# Mutating a minibinder against elongation factor 1-beta

The target was elongation factor 1-beta from Tylenchomorpha.

Target sequence: MAAITDANNAKQVQDLNTKLQQFAYVEGYEPTAADAATFAVFKKAPTQPALARWYKHIASFSEAERKAWKSGSGASTSAAAPAAKDDDFDLFGSDEEDDDEKERIKQERLKAYAEKKSKKPGPIAKSNIIYDVKPWDDTIDLEALVKKIKEEVAMDGLVWGAHKILPIAYGVNKIQLMCVVEDDKVSSDDLEERITGYEDEVQSVDVVAFNKV

Starting binder: GKGEEEELFKLVRRALRGAREQDFEAVVENMEKFIELLEKFGDIMDVEMVKENYELFKKLYENNKGDPVKLRQIFQWYRSRLRQNLRELQQVFQ

Predicted complex (target, then binder):
């Protein structure tokens, strides 16, 4: 998987540097798990020109991004939820069919009450959030980007509001995007992460205002 | 000066646009000017790294001109290099 096994082996390092004079990645034209594995072999940035170029590029990705690169063996991510579905608790096997129907009705009533309580007008904890969304350059259609964000970043407890297109330096504009969130349902960090996930369009996202309502 | 700073940003942004549109001539035209101007600024960023990425880009393009899948990947890689150049300029001048 890794292109080399020993960063102190001069022949391996020289051979890899020569390969990278001809290719941007260890295996072809896109990043793969081989790049991540090879990157992990180096404890510090190599000094050979092509290797240094490659190393800086691979280092610019987060560790999570590198772990997600295709390899055929990427199933080793341990982001699997705890497999503690083991419910020593299965004593709910009652023989009472009428009670099963009452229990289902009871659960529906409890669910409806919780939804009604969370939807009541009144002192629901809400916050106003304003994000600055900065594009990579002036070729990005910011109105289309806003529309895409509002349509695709949707969740219970989130209401998108107004936006403004504001100039920043050097001929580029930013989006100032407002929303109202229910504090118990929506995380500003999660929204920020989702907006930042538009990697081809979004350079950065900053929270510029966060006020409880 | 300030006019030269603006010209650096214009050139890298035009190169980014060219790379997004897979317009090799636009990328080359703007990056040739960008590197020439960048050398006049001295040590504001790693000019040799910028040149290394640029020369590799041209080599990859030339070697794969008949393969649209590889060309898309090559331009995607070079866009990421140009975005880093833009970010580095922003850190220096902003």

All structures and mutation effects here were inferred from computational predictions, not measured.

## Glu6Arg

In the starting binder, the first incumbent, Glu6 in helix 1 rested against target Tyr170. Glu6Arg was flagged as probably much tighter and became the incumbent. The binder shifted, with Arg6 lying against target Trp136 and forming a salt bridge to Asp137, while binder Phe9 moved from target Tyr170 to Trp136. A positive charge probably suited this acidic loop better.

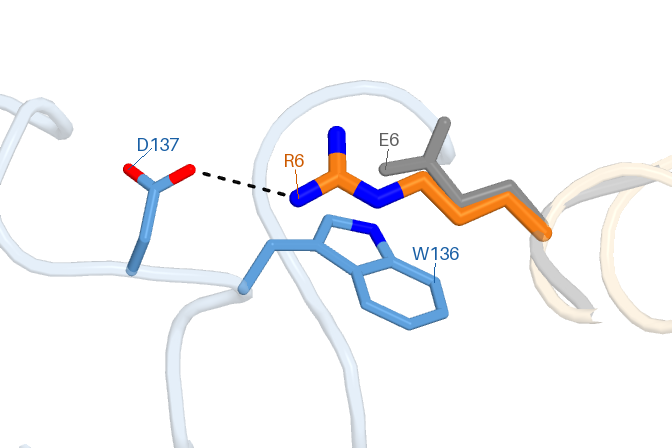
Glu6Arg near target Trp136 and Asp137, with the old binder overlaid on the new pose (old side chain gray, new orange, target residues blue). Here and below, any dashes link polar atoms that lie close in one sampled model; only those that persist from model to model count as bonds in the text.

## Phe9Val

Phe9Val shrank the helix 1 side chain that now touched target Trp136. With it, the binder likely ranked below the incumbent. Valine still reached Trp136, but probably covered it less well than an aromatic ring.

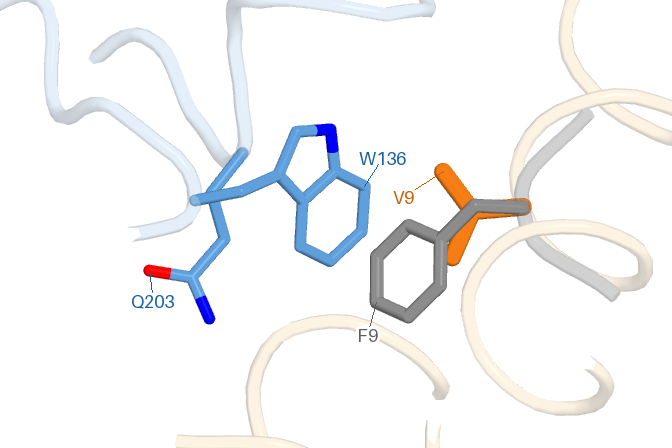
Phe9Val with target Trp136 and Gln203.

## Asn53Trp

Asn53Trp enlarged a helix 3 residue that lay against target Arg53. The predicted effect was strongly affinity-reducing. Tryptophan added contacts with target Ala24 and His57, but binder Leu56 lost target Arg53, and binder Asn64 lost its hydrogen bond to target Tyr29. The bulky ring may have displaced its neighbors.

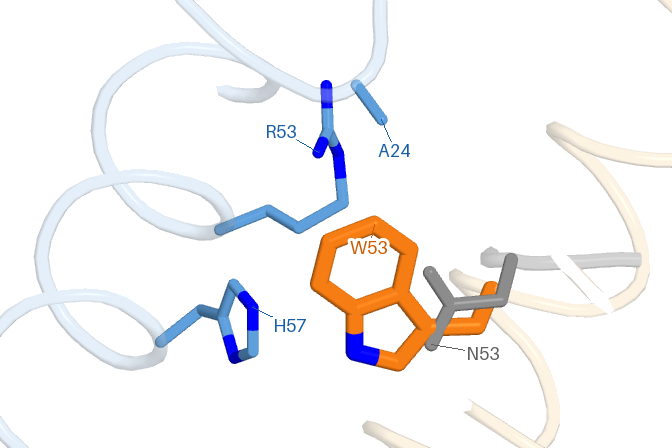
Asn53Trp with target Ala24, Arg53 and His57.

## Arg13Lys and Leu16Gln

In helix 1, Arg13 hydrogen-bonded to the target backbone at Thr196, Val202 and Gln203, while Leu16 touched target Glu193. Arg13Lys with Leu16Gln was flagged as probably indistinguishable from the incumbent and was not kept. Both new residues preserved those contacts, suggesting that lysine could stand in as a long, positive hydrogen-bond donor.

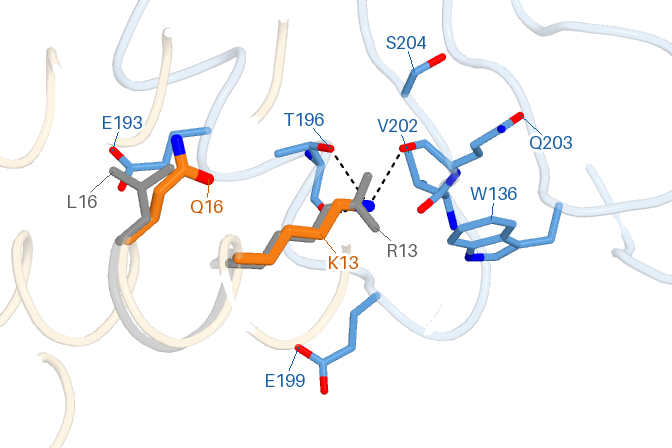
Arg13Lys and Leu16Gln with target Glu193, Thr196, Val202 and Gln203.

## Glu52Arg

Glu52Arg reversed the charge of a helix 3 residue touching target Arg53. This binder likely ranked far below the incumbent. Arg52 found no stable contact, the pose moved, and binder Met49, Asn53 and Leu56 lost contacts. Repulsion from target Arg53 was a plausible cause.

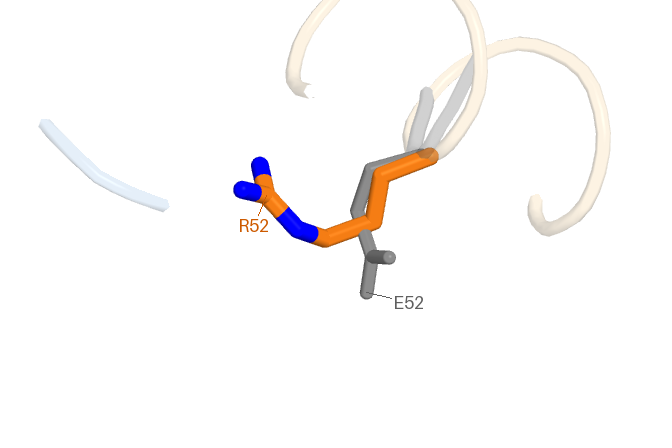
Glu52Arg, with the old binder overlaid on the new pose and no target residue near enough to draw.

## Gln73Val

Gln73Val replaced a helix 4 residue that leaned on target Tyr29. The prediction marked it as strongly affinity-reducing. Valine still touched Tyr29, so the contacts did not explain the drop. Its beta-branched side chain, generally unfavorable in helices, may have contributed.

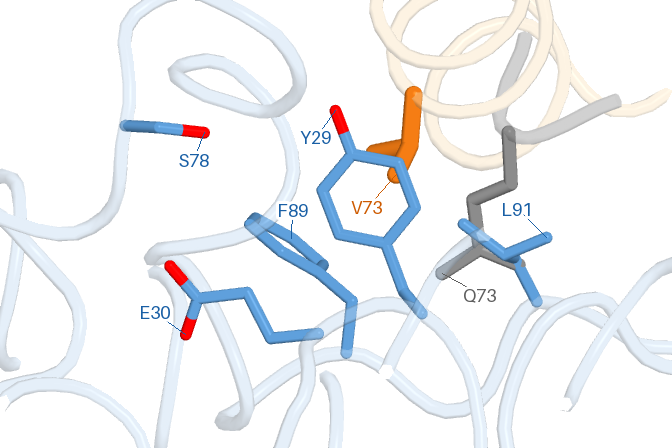
Gln73Val with target Tyr29 and Glu30.

## Arg13Ile and Gln90Asn

Arg13Ile changed the helix 1 residue bonded to the target backbone, while Gln90Asn shortened a helix 4 residue that touched target Ser204 and hydrogen-bonded to the Val205 backbone. The pair was flagged as probably much looser than the incumbent. In a shifted pose, Ile13 merely rested on target Thr196, and Asn90 hardly reached the target strand. Losing backbone hydrogen bonds probably hurt, though neither mutation was tested alone.

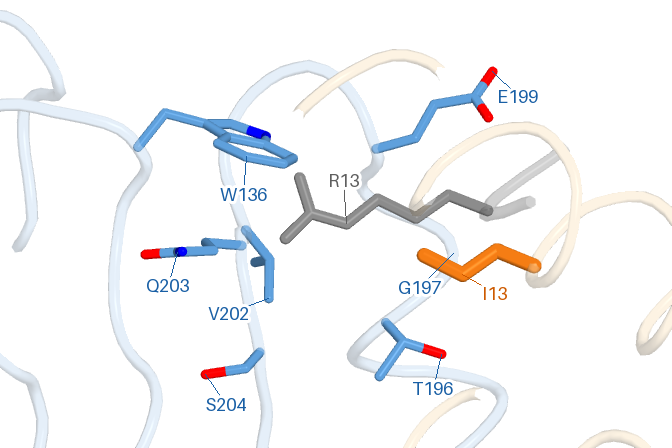
Arg13Ile with target Thr196, Val202 and Gln203.

## Lys10Glu and Leu56Arg

Lys10 in helix 1 grazed target Glu199, and Leu56 in helix 3 nestled among target Gln22, Phe23, Ala24 and Arg53. With Lys10Glu and Leu56Arg, the binder likely ranked far below the incumbent. No reliable pose emerged. Either mutation could have introduced repulsion, Glu10 with target Glu199 or Arg56 with target Arg53.

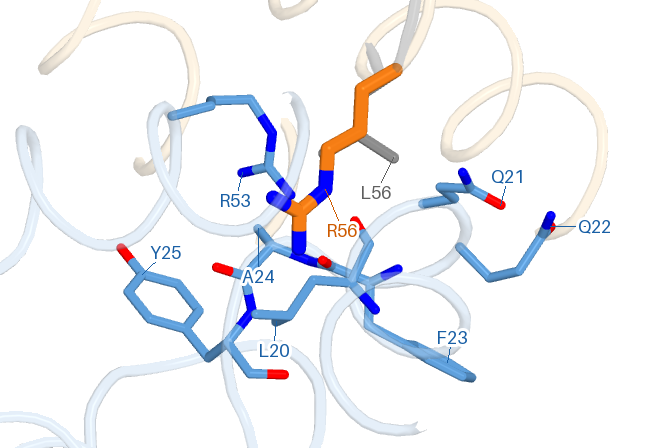
Leu56Arg overlaid on the earlier pose, with target Gln22, Phe23, Ala24 and Arg53.

## Arg17Met and Arg83Pro

Arg17 in helix 1 skimmed target Gly197, while Arg83 in helix 4 touched target Asp189 and formed a salt bridge with Glu193. Arg17Met with Arg83Pro was predicted to be strongly affinity-reducing. The binder could not be placed with confidence. Proline, uncharged and disruptive to helices, was the likelier culprit, but was not tested separately.

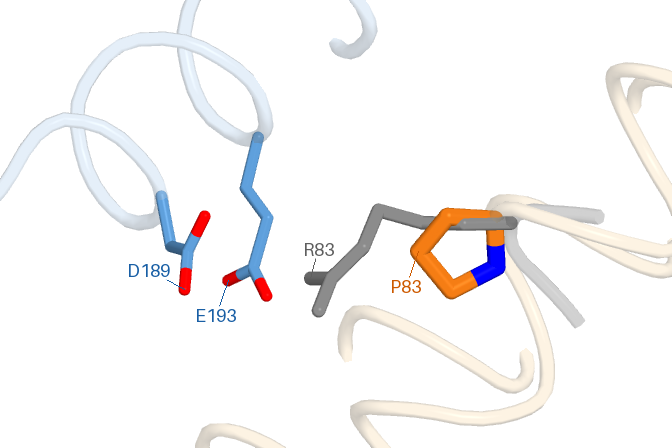
Arg83Pro with target Asp189 and Glu193.

## Arg20Glu and Leu56Phe

Arg20Glu reversed a helix 1 charge that paired with target Glu193 near Arg194, and Leu56Phe enlarged the helix 3 residue beside target Ala24 and Arg53. The design was flagged as probably looser than the incumbent. Glu20 now faced a like charge in Glu193, while Phe56 traded target Gln22 for Gln21. Repulsion, crowding or both may have been responsible.

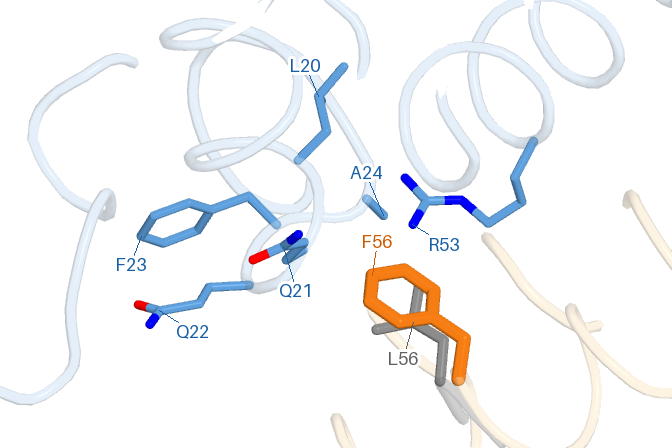
Leu56Phe with target Gln21, Gln22, Phe23, Ala24 and Arg53.

## Lys59Arg

Lys59 in helix 3 hydrogen-bonded to the backbone of target Gln21. With Lys59Arg, the binder likely ranked alongside the incumbent, which stayed. Arginine made the same bond, so either donor apparently served.

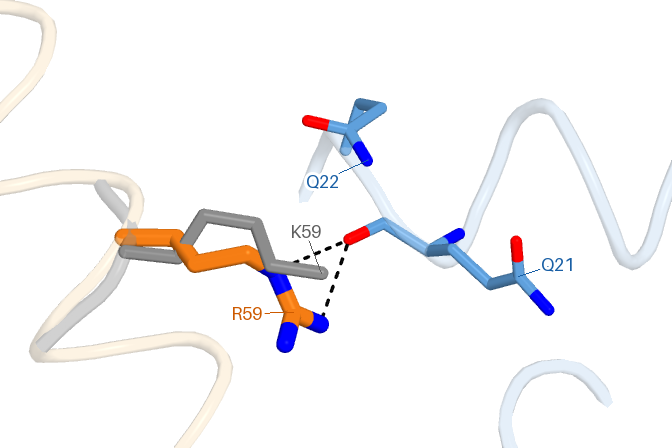
Lys59Arg with target Gln21 and Gln22.

## Glu52Leu

Glu52Leu removed the charge from the helix 3 residue lying against target Arg53. It was annotated as likely affinity-enhancing and joined Glu6Arg in the incumbent. Leucine kept the Arg53 contact and also reached target Pro49. Given the Glu52Arg result, this site seemed to reject positive charge and reward nonpolar contact with the proline ring and arginine stalk.

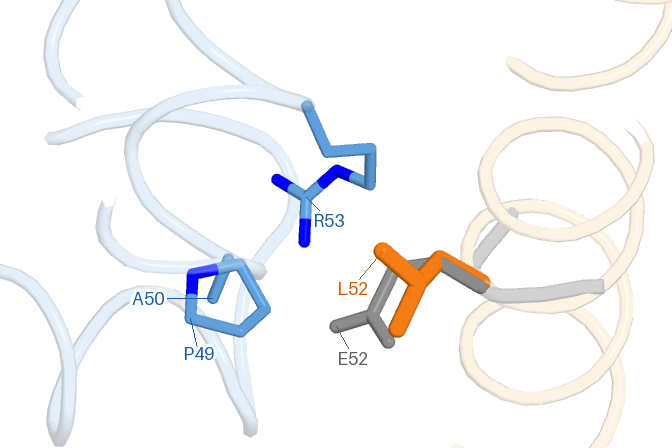
Glu52Leu with target Pro49, Ala50 and Arg53.

## Phe93Tyr

Phe93, at the end of helix 4, hydrogen-bonded through its backbone to target Gln203. Phe93Tyr was flagged as probably indistinguishable from the incumbent and was set aside. Tyrosine only brushed Gln203, suggesting that the bond mattered little.

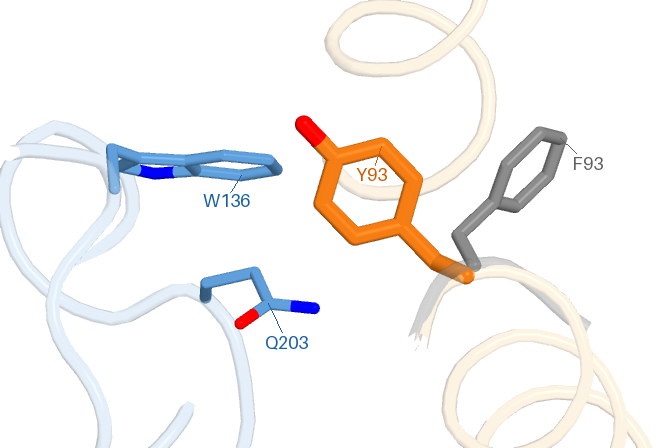
Phe93Tyr with target Trp136 and Gln203.

## Arg81Val and Leu86Asp

In helix 4, Arg81 touched and hydrogen-bonded to target His57, and Leu86 rested on target Thr196. With Arg81Val and Leu86Asp, the binder likely ranked above the incumbent, and both were carried forward. Val81 touched His57 without the bond, while Asp86 scarcely reached Thr196. Elsewhere, binder Arg17 gained a salt bridge to target Glu199, and binder Leu60 and Gln73 gained contacts with target Tyr29 and Glu30, respectively, although binder Arg13 and Leu56 lost some. The benefit may have come from this wider resettling, and neither mutation could be credited alone.

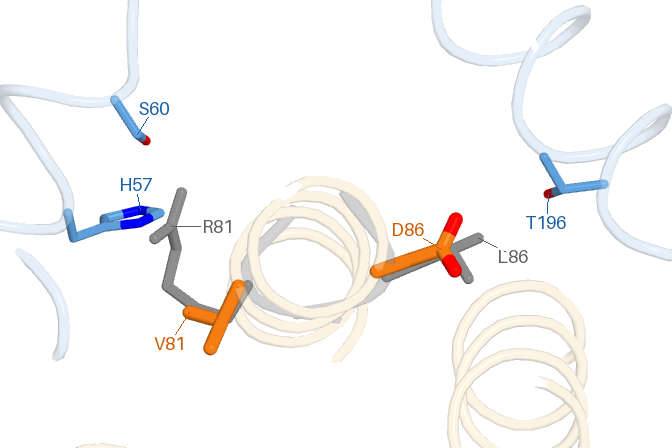
Arg81Val and Leu86Asp with target His57, Ser60 and Thr196.

## Gln73Ile

Gln73 in helix 4 now touched target Tyr29 and Glu30, hydrogen-bonding to the latter. Gln73Ile was predicted to be affinity-reducing. Isoleucine touched both residues but could not make the bond. Like valine, it was nonpolar and beta-branched, and either property may have been unwelcome here.

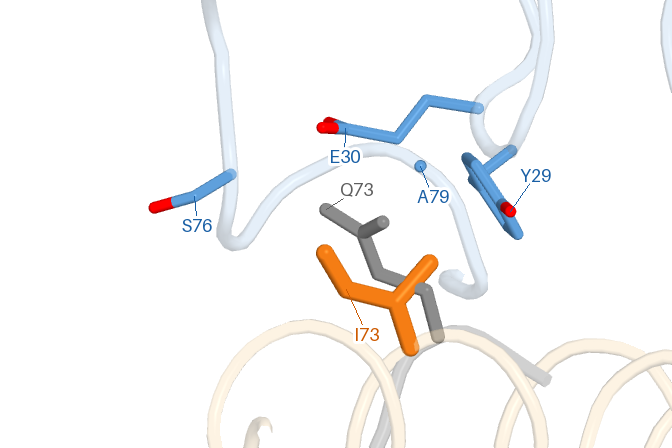
Gln73Ile with target Tyr29 and Glu30.

## Ser80Asn

Ser80Asn lengthened a helix 4 residue that lightly touched target His57 and Phe61. It was flagged as probably indistinguishable from the incumbent and was not kept. Asparagine settled against Phe61, but that contact apparently added little.

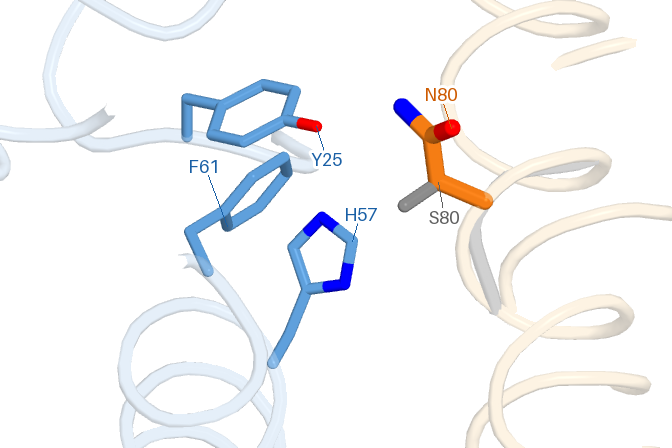
Ser80Asn with target Tyr25, His57 and Phe61.

## The final design and what the predictions favored

The best design carried Glu6Arg, Glu52Leu, Arg81Val and Leu86Asp, and was predicted to bind far better than the start.

Final sequence: GKGEERELFKLVRRALRGAREQDFEAVVENMEKFIELLEKFGDIMDVEMVKLNYELFKKLYENNKGDPVKLRQIFQWYRSVLRQNDRELQQVFQ

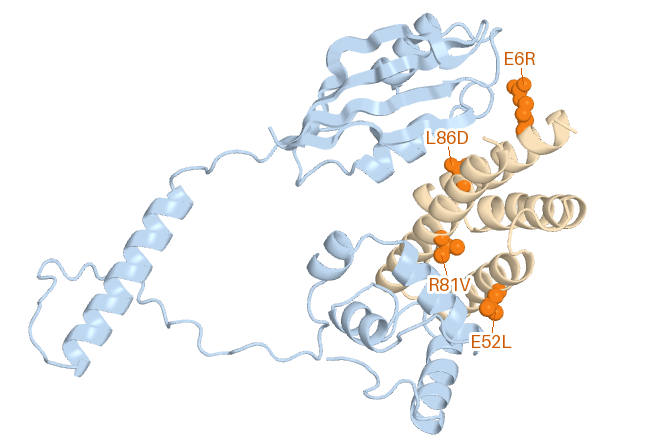
The final complex, with the target pale blue, the binder pale orange and the mutated side chains as orange spheres.

Against the target's acidic surface, the predictions favored positive binder side chains: Arg6 for target Asp137 above all, accompanied by Arg14 and Arg17 for Glu199, and Arg20, Arg79 and Arg83 for Glu193. They preferred phenylalanine to valine at binder position 9, beside target Trp136. Paired mutations also suggested keeping long donors that reach the target backbone, arginine or lysine at 13 and glutamine at 90.

Around target Arg53 and His57, they favored modest nonpolar binder residues, most clearly Leu52, with less direct support for Leu56 and Val81. Beside target Tyr29 and Glu30, they preferred glutamine at binder position 73. The binder features they disfavored were positive charge at 52, tryptophan's bulk at 53 and beta-branched nonpolar residues at 73, and, less certainly, like charges facing the target and proline within helix 4.